Engineer: How does a binder cover exposed hydrophobic side chains while satisfying the backbone groups and charges among them? That is the problem at this mostly strand-built site on a bacterial CheW-like domain-containing protein.

The target is: MDQISCYCIFKIDDQLYGVAVSHVEKIIRAAAVIPLPEGPETIIGLLNVEGRVLPVVNIRKKWHLPERAMEVDDRIILFKAGALVSFIVNGVEGIVQFDHLKFHEAEEIHPGLQRYIEGVGRFNNSSVIIVDMARFFNDQEFICMEKVAADHE

The starting 92-residue minibinder is: MRLLFSDEFDEELLDQLEELIKELLKEKGFKVPEDVDLLSNALMFEDPENGIYQLFARVKLEDDDDEVLVFLEFILSDNKVTLRRSMAERIE

The predicted pose of the binder on its target:
Amino acid sequence: MDQISCYCIFKIDDQLYGVAVSHVEKIIRAAAVIPLPEGPETIIGLLNVEGRVLPVVNIRKKWHLPERAMEVDDRIILFKAGALVSFIVNGVEGIVQFDHLKFHEAEEIHPGLQRYIEGVGRFNNSSVIIVDMARFFNDQEFICMEKVAADHE
Amino acid sequence: MRLLFSDEFDEELLDQLEELIKELLKEKGFKVPEDVDLLSNALMFEDPENGIYQLFARVKLEDDDDEVLVFLEFILSDNKVTLRRSMAERIE
């Protein structure tokens, strides 16, 4: 272990997820996303944060979750996985240190997510799916997202 | 817990946290930077019912391309920070 074993816990619909906090660069309030009418369907659009242009990944599409319009109480997580990307969540619940999580096989998970699950734990009496989001973004889709953002800067 | 955004940060609180972070970095043998920009580089959460807070910050070291991830858990009472836990670890 060469990093702090803490996870940022977020919610999509009624399901809690966790990612290593070391990859979370910033979390911002819901903000208007610049649309890409001719962009890949897995990219919602672009976001300008303090002069930095980055893609907003449609994780709902990738994880085969129901589509949902952004709401004012949504949050945008800026995530560093080599390049800086972002995604929309329905809330951020806090930080959990690893000594309270038990890793075991994921039970029933959407097909687009299964390969990236590191384990399942508990937070406030709810199941939390721990996801290797850095690996998720670094696969084929990460390369495409970098190109899209670069082309529009 | 509730996520705090930069426009909700109390500057007096940030000053206290910056000093605590510098002390922690010195204790851990890191080269202490002149400034720690918590407005741009920190995630903070609060539990207002219990007065408990969590802070995660990315700190750029003075002469190093690597960063240090700092975690503080603290109580805020009468505008004074009391640490409960702290950790610092290099991010490569």

Analyst: Every structure and binding effect here is a computed prediction, not a measurement.

Engineer: Should I prioritize the binder mutations Leu43Lys and Arg85Ala?

Analyst: No, predicted binding falls sharply. Lys43 lies against target Ile27 as leucine does, but brings a charge to a hydrophobic neighbour. Ala85 gives up arginine's hydrogen bond to target Gln97. Either could be costly, despite contacts gained elsewhere.

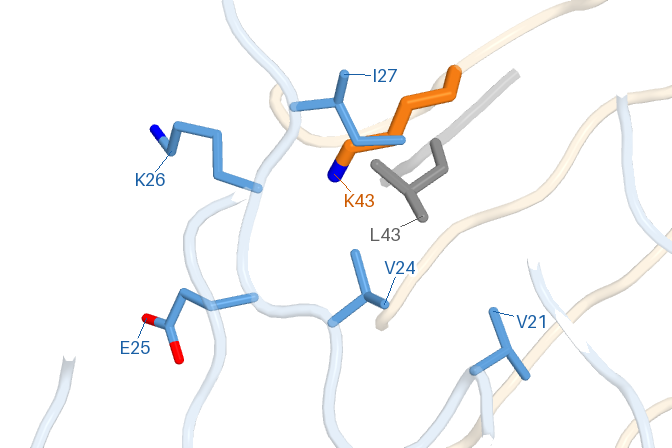
Leu43Lys is shown with the old side chain gray, the new one orange, and target Val24, Lys26 and Ile27 blue. In every panel, a dashed line is a polar contact in that particular model; the text goes by what most predictions agree on, which may be fewer bonds.

Engineer: Tell me what Leu3Arg with Asp7Ser does to affinity.

Analyst: It greatly lowers predicted affinity, and the variant has no reliable placement. In the template, our best design so far, Leu3 rests on target Ile27 and Asp7 forms a salt bridge with target Arg29. Making this loop more positive probably suits that arginine poorly.

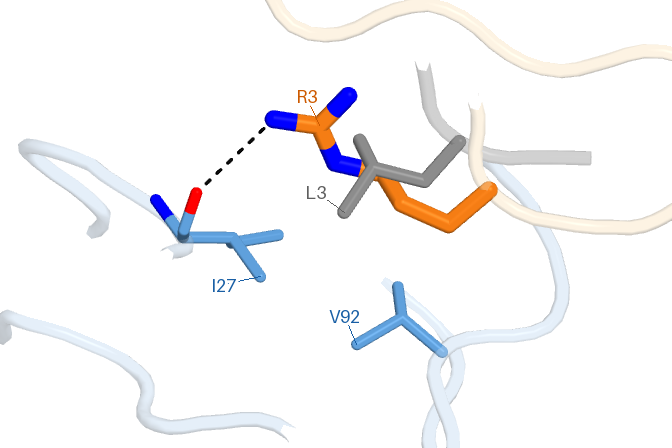
Leu3Arg is shown with target Ile27 and Val92.

Engineer: Is Glu8Asp with Phe45Tyr harmful or helpful?

Analyst: Very harmful, the predictions suggest. Either acid at binder position 8 only grazes target Arg29. Tyr45 keeps phenylalanine's contacts with target Val92, Gly94 and Ile95, but binder Met1 loses its backbone hydrogen bond to target Glu93. The added hydroxyl may fit this patch badly.

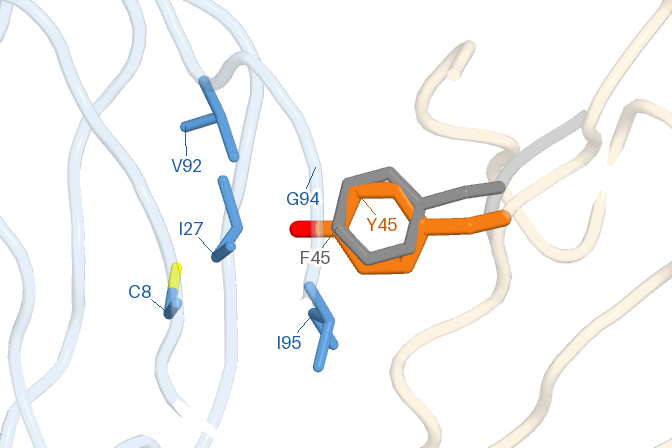
Phe45Tyr is shown with target Val92, Gly94 and Ile95.

Engineer: Do Phe56Tyr and Glu89Val leave affinity intact?

Analyst: No, computed affinity drops. Tyr56 keeps target Ile95 but loses Val21. Val89 still touches target Ile4, without glutamate's hydrogen bond to its backbone or the contact with target Gln3. Both losses may contribute.

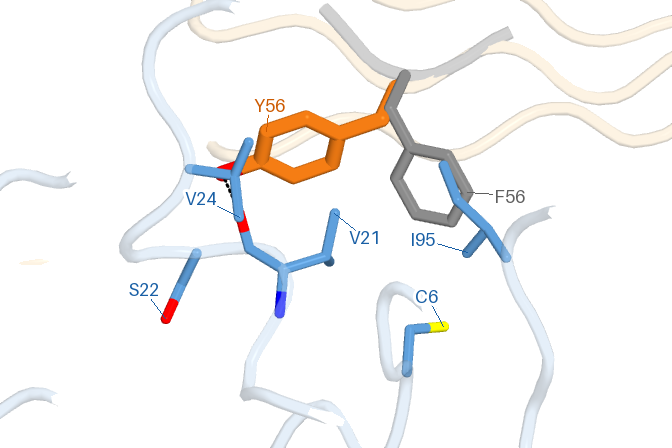
Phe56Tyr is shown with target Val21 and Ile95.

Engineer: Does the variant with Phe45Arg and Ile91Leu outperform the template?

Analyst: No, it is predicted to underperform badly, with no dependable bound arrangement. Binder Ile91 only brushes target Gln3, so the likelier cause is a charge replacing the ring against target Val92 and Ile95.

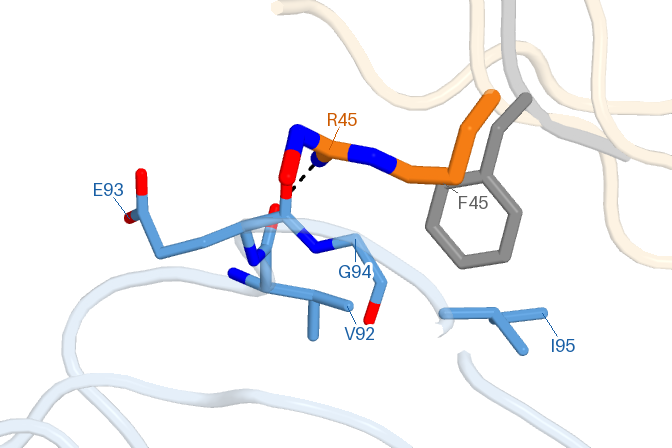
Phe45Arg is shown with target Val92, Glu93 and Ile95.

Engineer: Are Arg58Glu and Glu92His likely to reinforce the interaction?

Analyst: No, they are expected to undermine it severely, leaving the binder's position uncertain. Arg58, on the binder's second strand, hydrogen-bonds to the backbone of target Ser22 and Val24, and glutamate cannot donate such bonds. Binder Glu92 scarcely reaches target Gln3 and probably matters less.

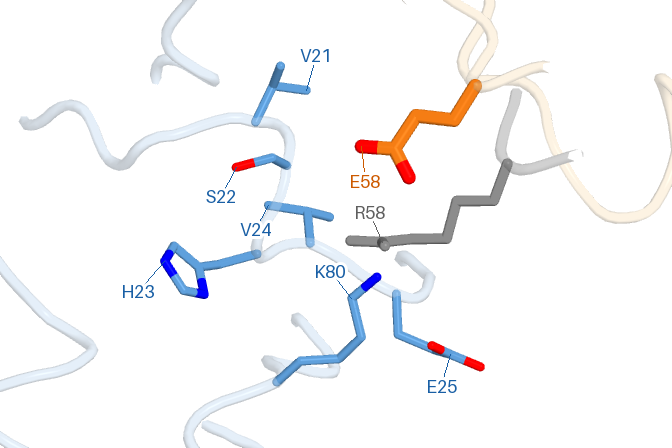
Arg58Glu is shown with target Ser22, Val24 and Glu25.

Engineer: Should I prioritize Phe45Leu with Gln54Leu?

Analyst: No, modelled binding falls steeply, and no trustworthy complex emerges. Leu45 is hydrophobic but may cover target Val92, Gly94 and Ile95 less well than a ring. Leu54 cannot reproduce glutamine's hydrogen bond to the target Ile95 backbone.

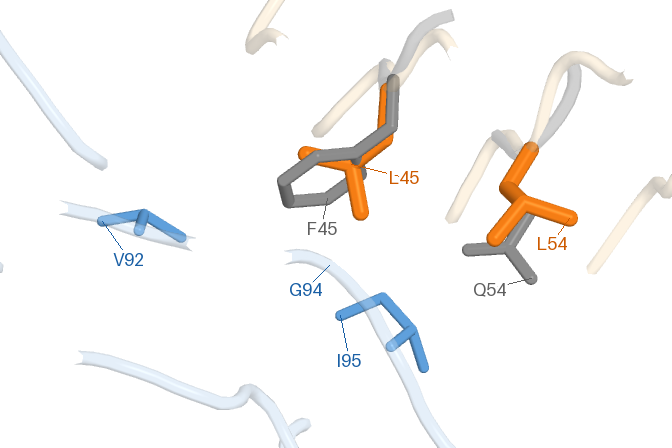
Phe45Leu and Gln54Leu are laid onto the template's pose beside target Val92, Gly94 and Ile95.

Engineer: Tell me what Leu43Ile with Arg85Lys does to affinity.

Analyst: It raises predicted affinity, and this variant becomes the template. Ile43 retains the contact with target Ile27, Lys85 loses the hydrogen bond to target Gln97, and binder Gln54 now also leans on target Ile95. Beta-branched isoleucine may suit the binder's first strand, though neither mutation is isolated.

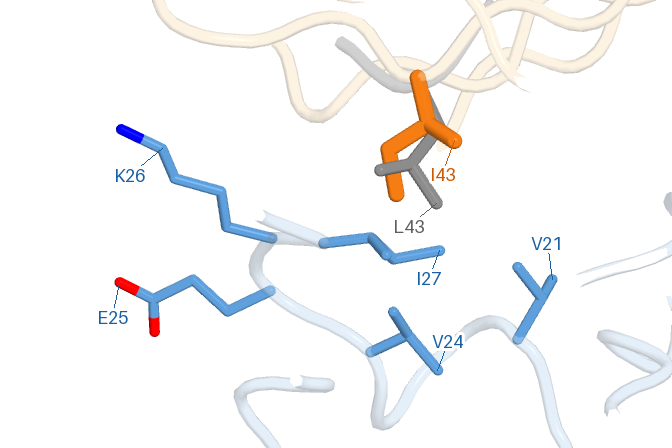
Leu43Ile is shown with target Val24 and Ile27.

Engineer: Is Ser40Tyr with Phe45His harmful or helpful?

Analyst: Harmful, by prediction. Unlike serine, Tyr40 engages target Lys26 and Glu50. His45 keeps target Gly94 and Ile95 but loses Val92 and Glu93, while binder Met1 and Gln54 lose their hydrogen bonds to that strand. Those losses seem to outweigh the gains.

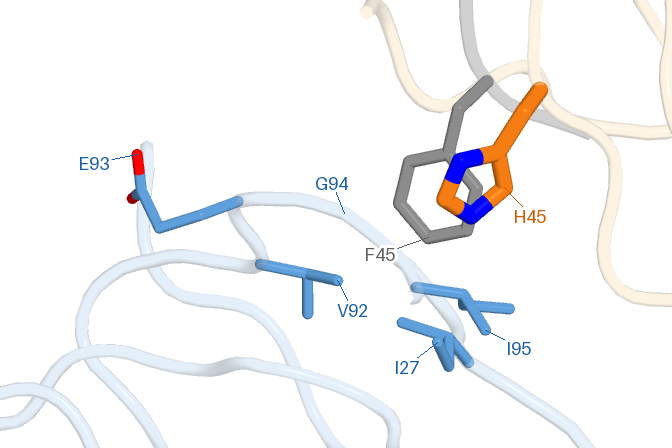
Phe45His is shown with target Val92, Gly94 and Ile95.

Engineer: Do Phe5Glu and Phe45His leave affinity intact?

Analyst: No, expected affinity drops greatly, and the binder cannot be placed reliably. Binder Phe5 normally lies against target Ile28, Arg29 and Arg75. Making both phenylalanines polar probably weakens two separate patches at once.

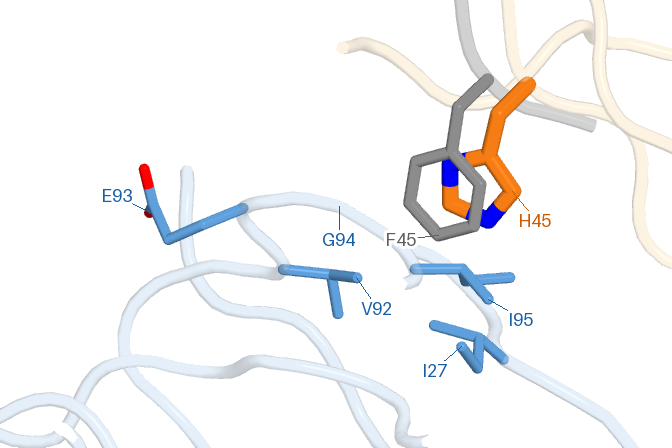
Phe45His is shown with target Ile27, Val92 and Ile95.

Engineer: Does the variant with Ser6Lys and Phe71Tyr outperform the template?

Analyst: Yes, it is predicted to bind better, and both mutations carry forward. Neither residue at binder position 6 contacts the target steadily, and Tyr71 trades contact with target Ile95 for a light touch on Ile4. Binder Leu3 gains target Arg75 and Val92, but binder Met1 and Gln54 lose hydrogen bonds. These contacts do not clearly explain the gain.

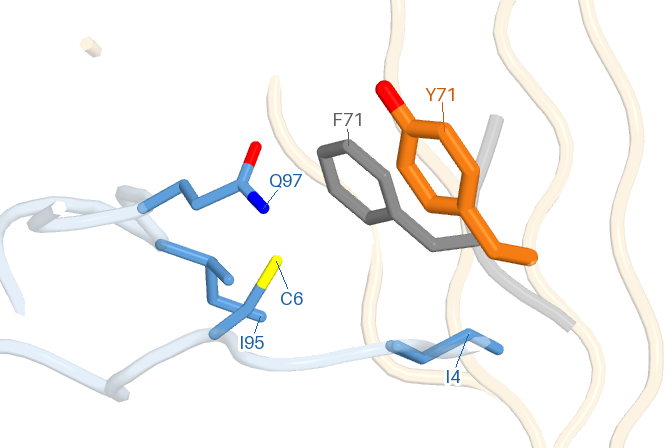
Phe71Tyr is shown with target Ile4, Ile95 and Gln97.

Engineer: Are Phe5Asp and Met87Leu likely to reinforce the interaction?

Analyst: No, the predicted interaction is far weaker. Leu87 preserves methionine's contact with target Ile4. Asp5 forms a salt bridge with target Arg29, but the ring's packing disappears and binder Asp7 loses its own bridge. The new acid seems merely to take over an existing partner.

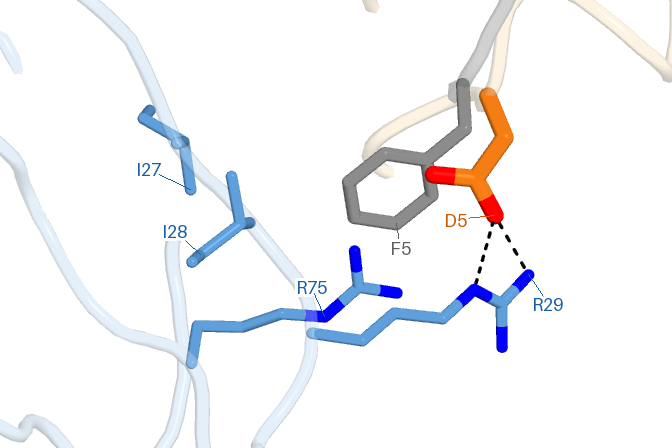
Phe5Asp is shown with target Ile28, Arg29 and Arg75.

Engineer: Should I prioritize Phe5Glu with Glu89Ser?

Analyst: No, computed binding falls heavily. Glu5 likewise pairs with target Arg29 in place of binder Asp7, and loses target Ile28 and Arg75. Ser89 stops packing against target Ile4 but keeps the hydrogen bond to its backbone. The missing ring is the likelier cause.

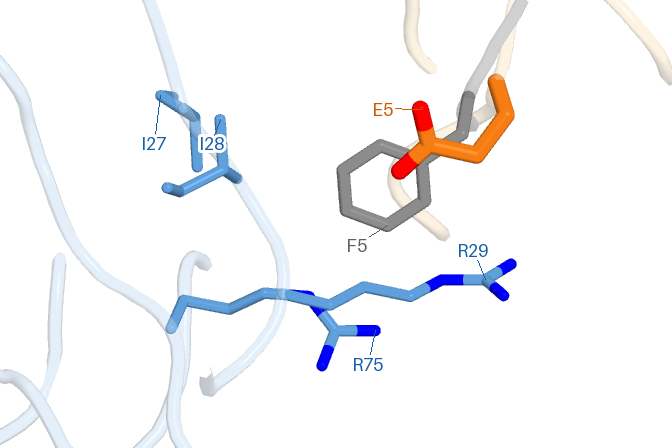
Phe5Glu is shown with target Ile28, Arg29 and Arg75.

Engineer: Tell me what Asp7Ser with Asn41Glu does to affinity.

Analyst: It sharply lowers modelled affinity. Ser7 forfeits the salt bridge to target Arg29. Glu41 touches target Glu25 as asparagine does, but puts two negative charges close together. Lost attraction and added repulsion may both count.

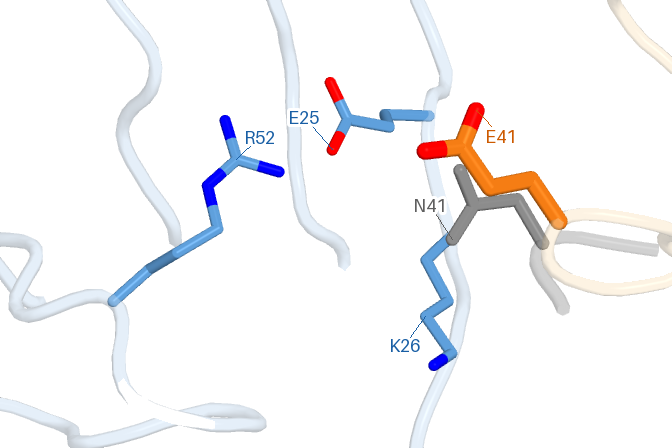
Asn41Glu is shown with target Glu25, Lys26 and Arg52.

Engineer: Is Met1Tyr with Leu3Trp harmful or helpful?

Analyst: Very harmful, as modelled. Tyr1 loses methionine's contact with target Gly94 and only skims target Glu93 and Phe123. Trp3 keeps target Ile27 but loses Arg75 and Val92. These rings may be too bulky to settle there.

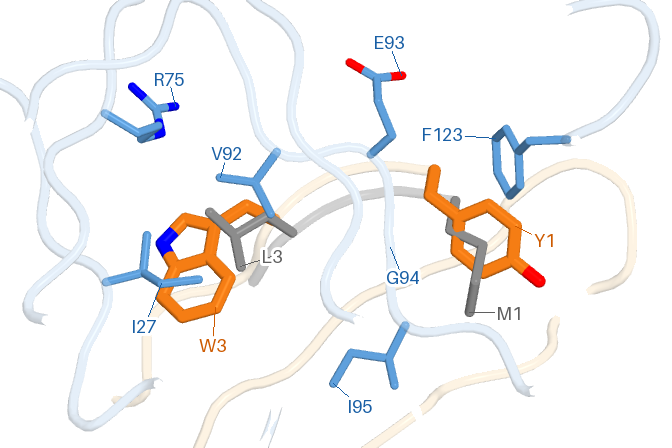
Leu3Trp and Met1Tyr are shown with target Ile27, Val92, Gly94 and Phe123.

Engineer: Do Leu69Glu and Glu89Ser leave affinity intact?

Analyst: No, predicted affinity actually increases, and both enter the template. Glu69, on the binder's third strand, still lies against target Ile4 and hydrogen-bonds to target Ser22, which leucine only touches. Ser89 bonds to the backbone of target Asp2 instead of Ile4. Binder Gln54 regains target Ile95, and binder Arg58 forms a salt bridge with target Glu25. Glutamate's nonpolar stem and polar tip plausibly suit this mixed surface, though the gain belongs to the pair.

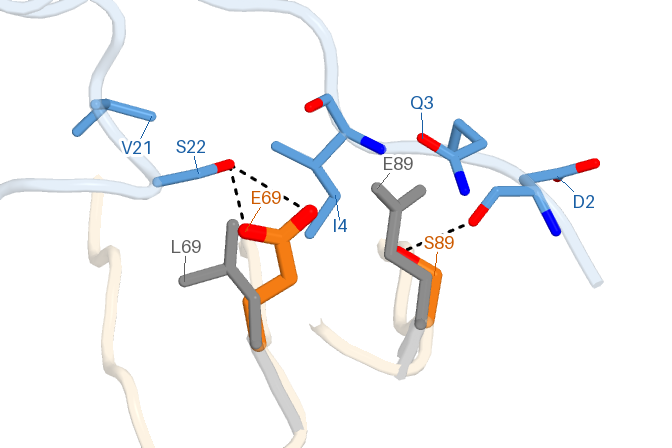
Leu69Glu and Glu89Ser are shown with target Asp2, Ile4 and Ser22.

Engineer: Which design is best overall?

Analyst: The one carrying Ser6Lys, Leu43Ile, Leu69Glu, Phe71Tyr, Arg85Lys and Glu89Ser. It is predicted to bind far better than the start, with a confidently modelled interface.

Its sequence is: MRLLFKDEFDEELLDQLEELIKELLKEKGFKVPEDVDLLSNAIMFEDPENGIYQLFARVKLEDDDDEVEVYLEFILSDNKVTLRKSMASRIE

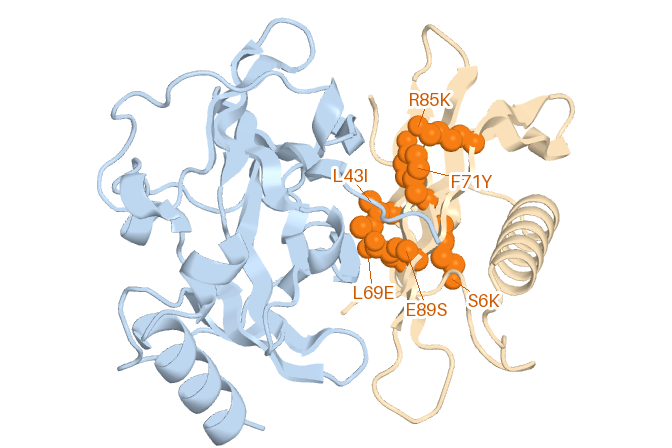
The whole final complex shows the target pale blue, the binder pale orange, and side chains that differ from the start as orange spheres.

Engineer: What does this target want from a binder?

Analyst: The mutations come in pairs, so individual preferences are inferred. The predictions favor binder Phe45 against the target strand from Val92 to Ile95, and binder Phe5 against target Ile28, Arg29 and Arg75, supported by the binder's aliphatic Met1, Leu3 and Ile43. Binder Phe56, Tyr71 and Met87 gather around target Ile4.

Among polar groups, they favor binder Asp7 opposite target Arg29, donors at binder Gln54 and Arg58 for the target backbone, and binder Glu69 and Ser89 bonding to target Ser22 and Asp2, respectively.

They disfavor replacing binder Phe45, even with tyrosine, and placing acids at binder positions 5, 41 or 58, positive charges at 3 or 43, or bulky rings at 1 and 3.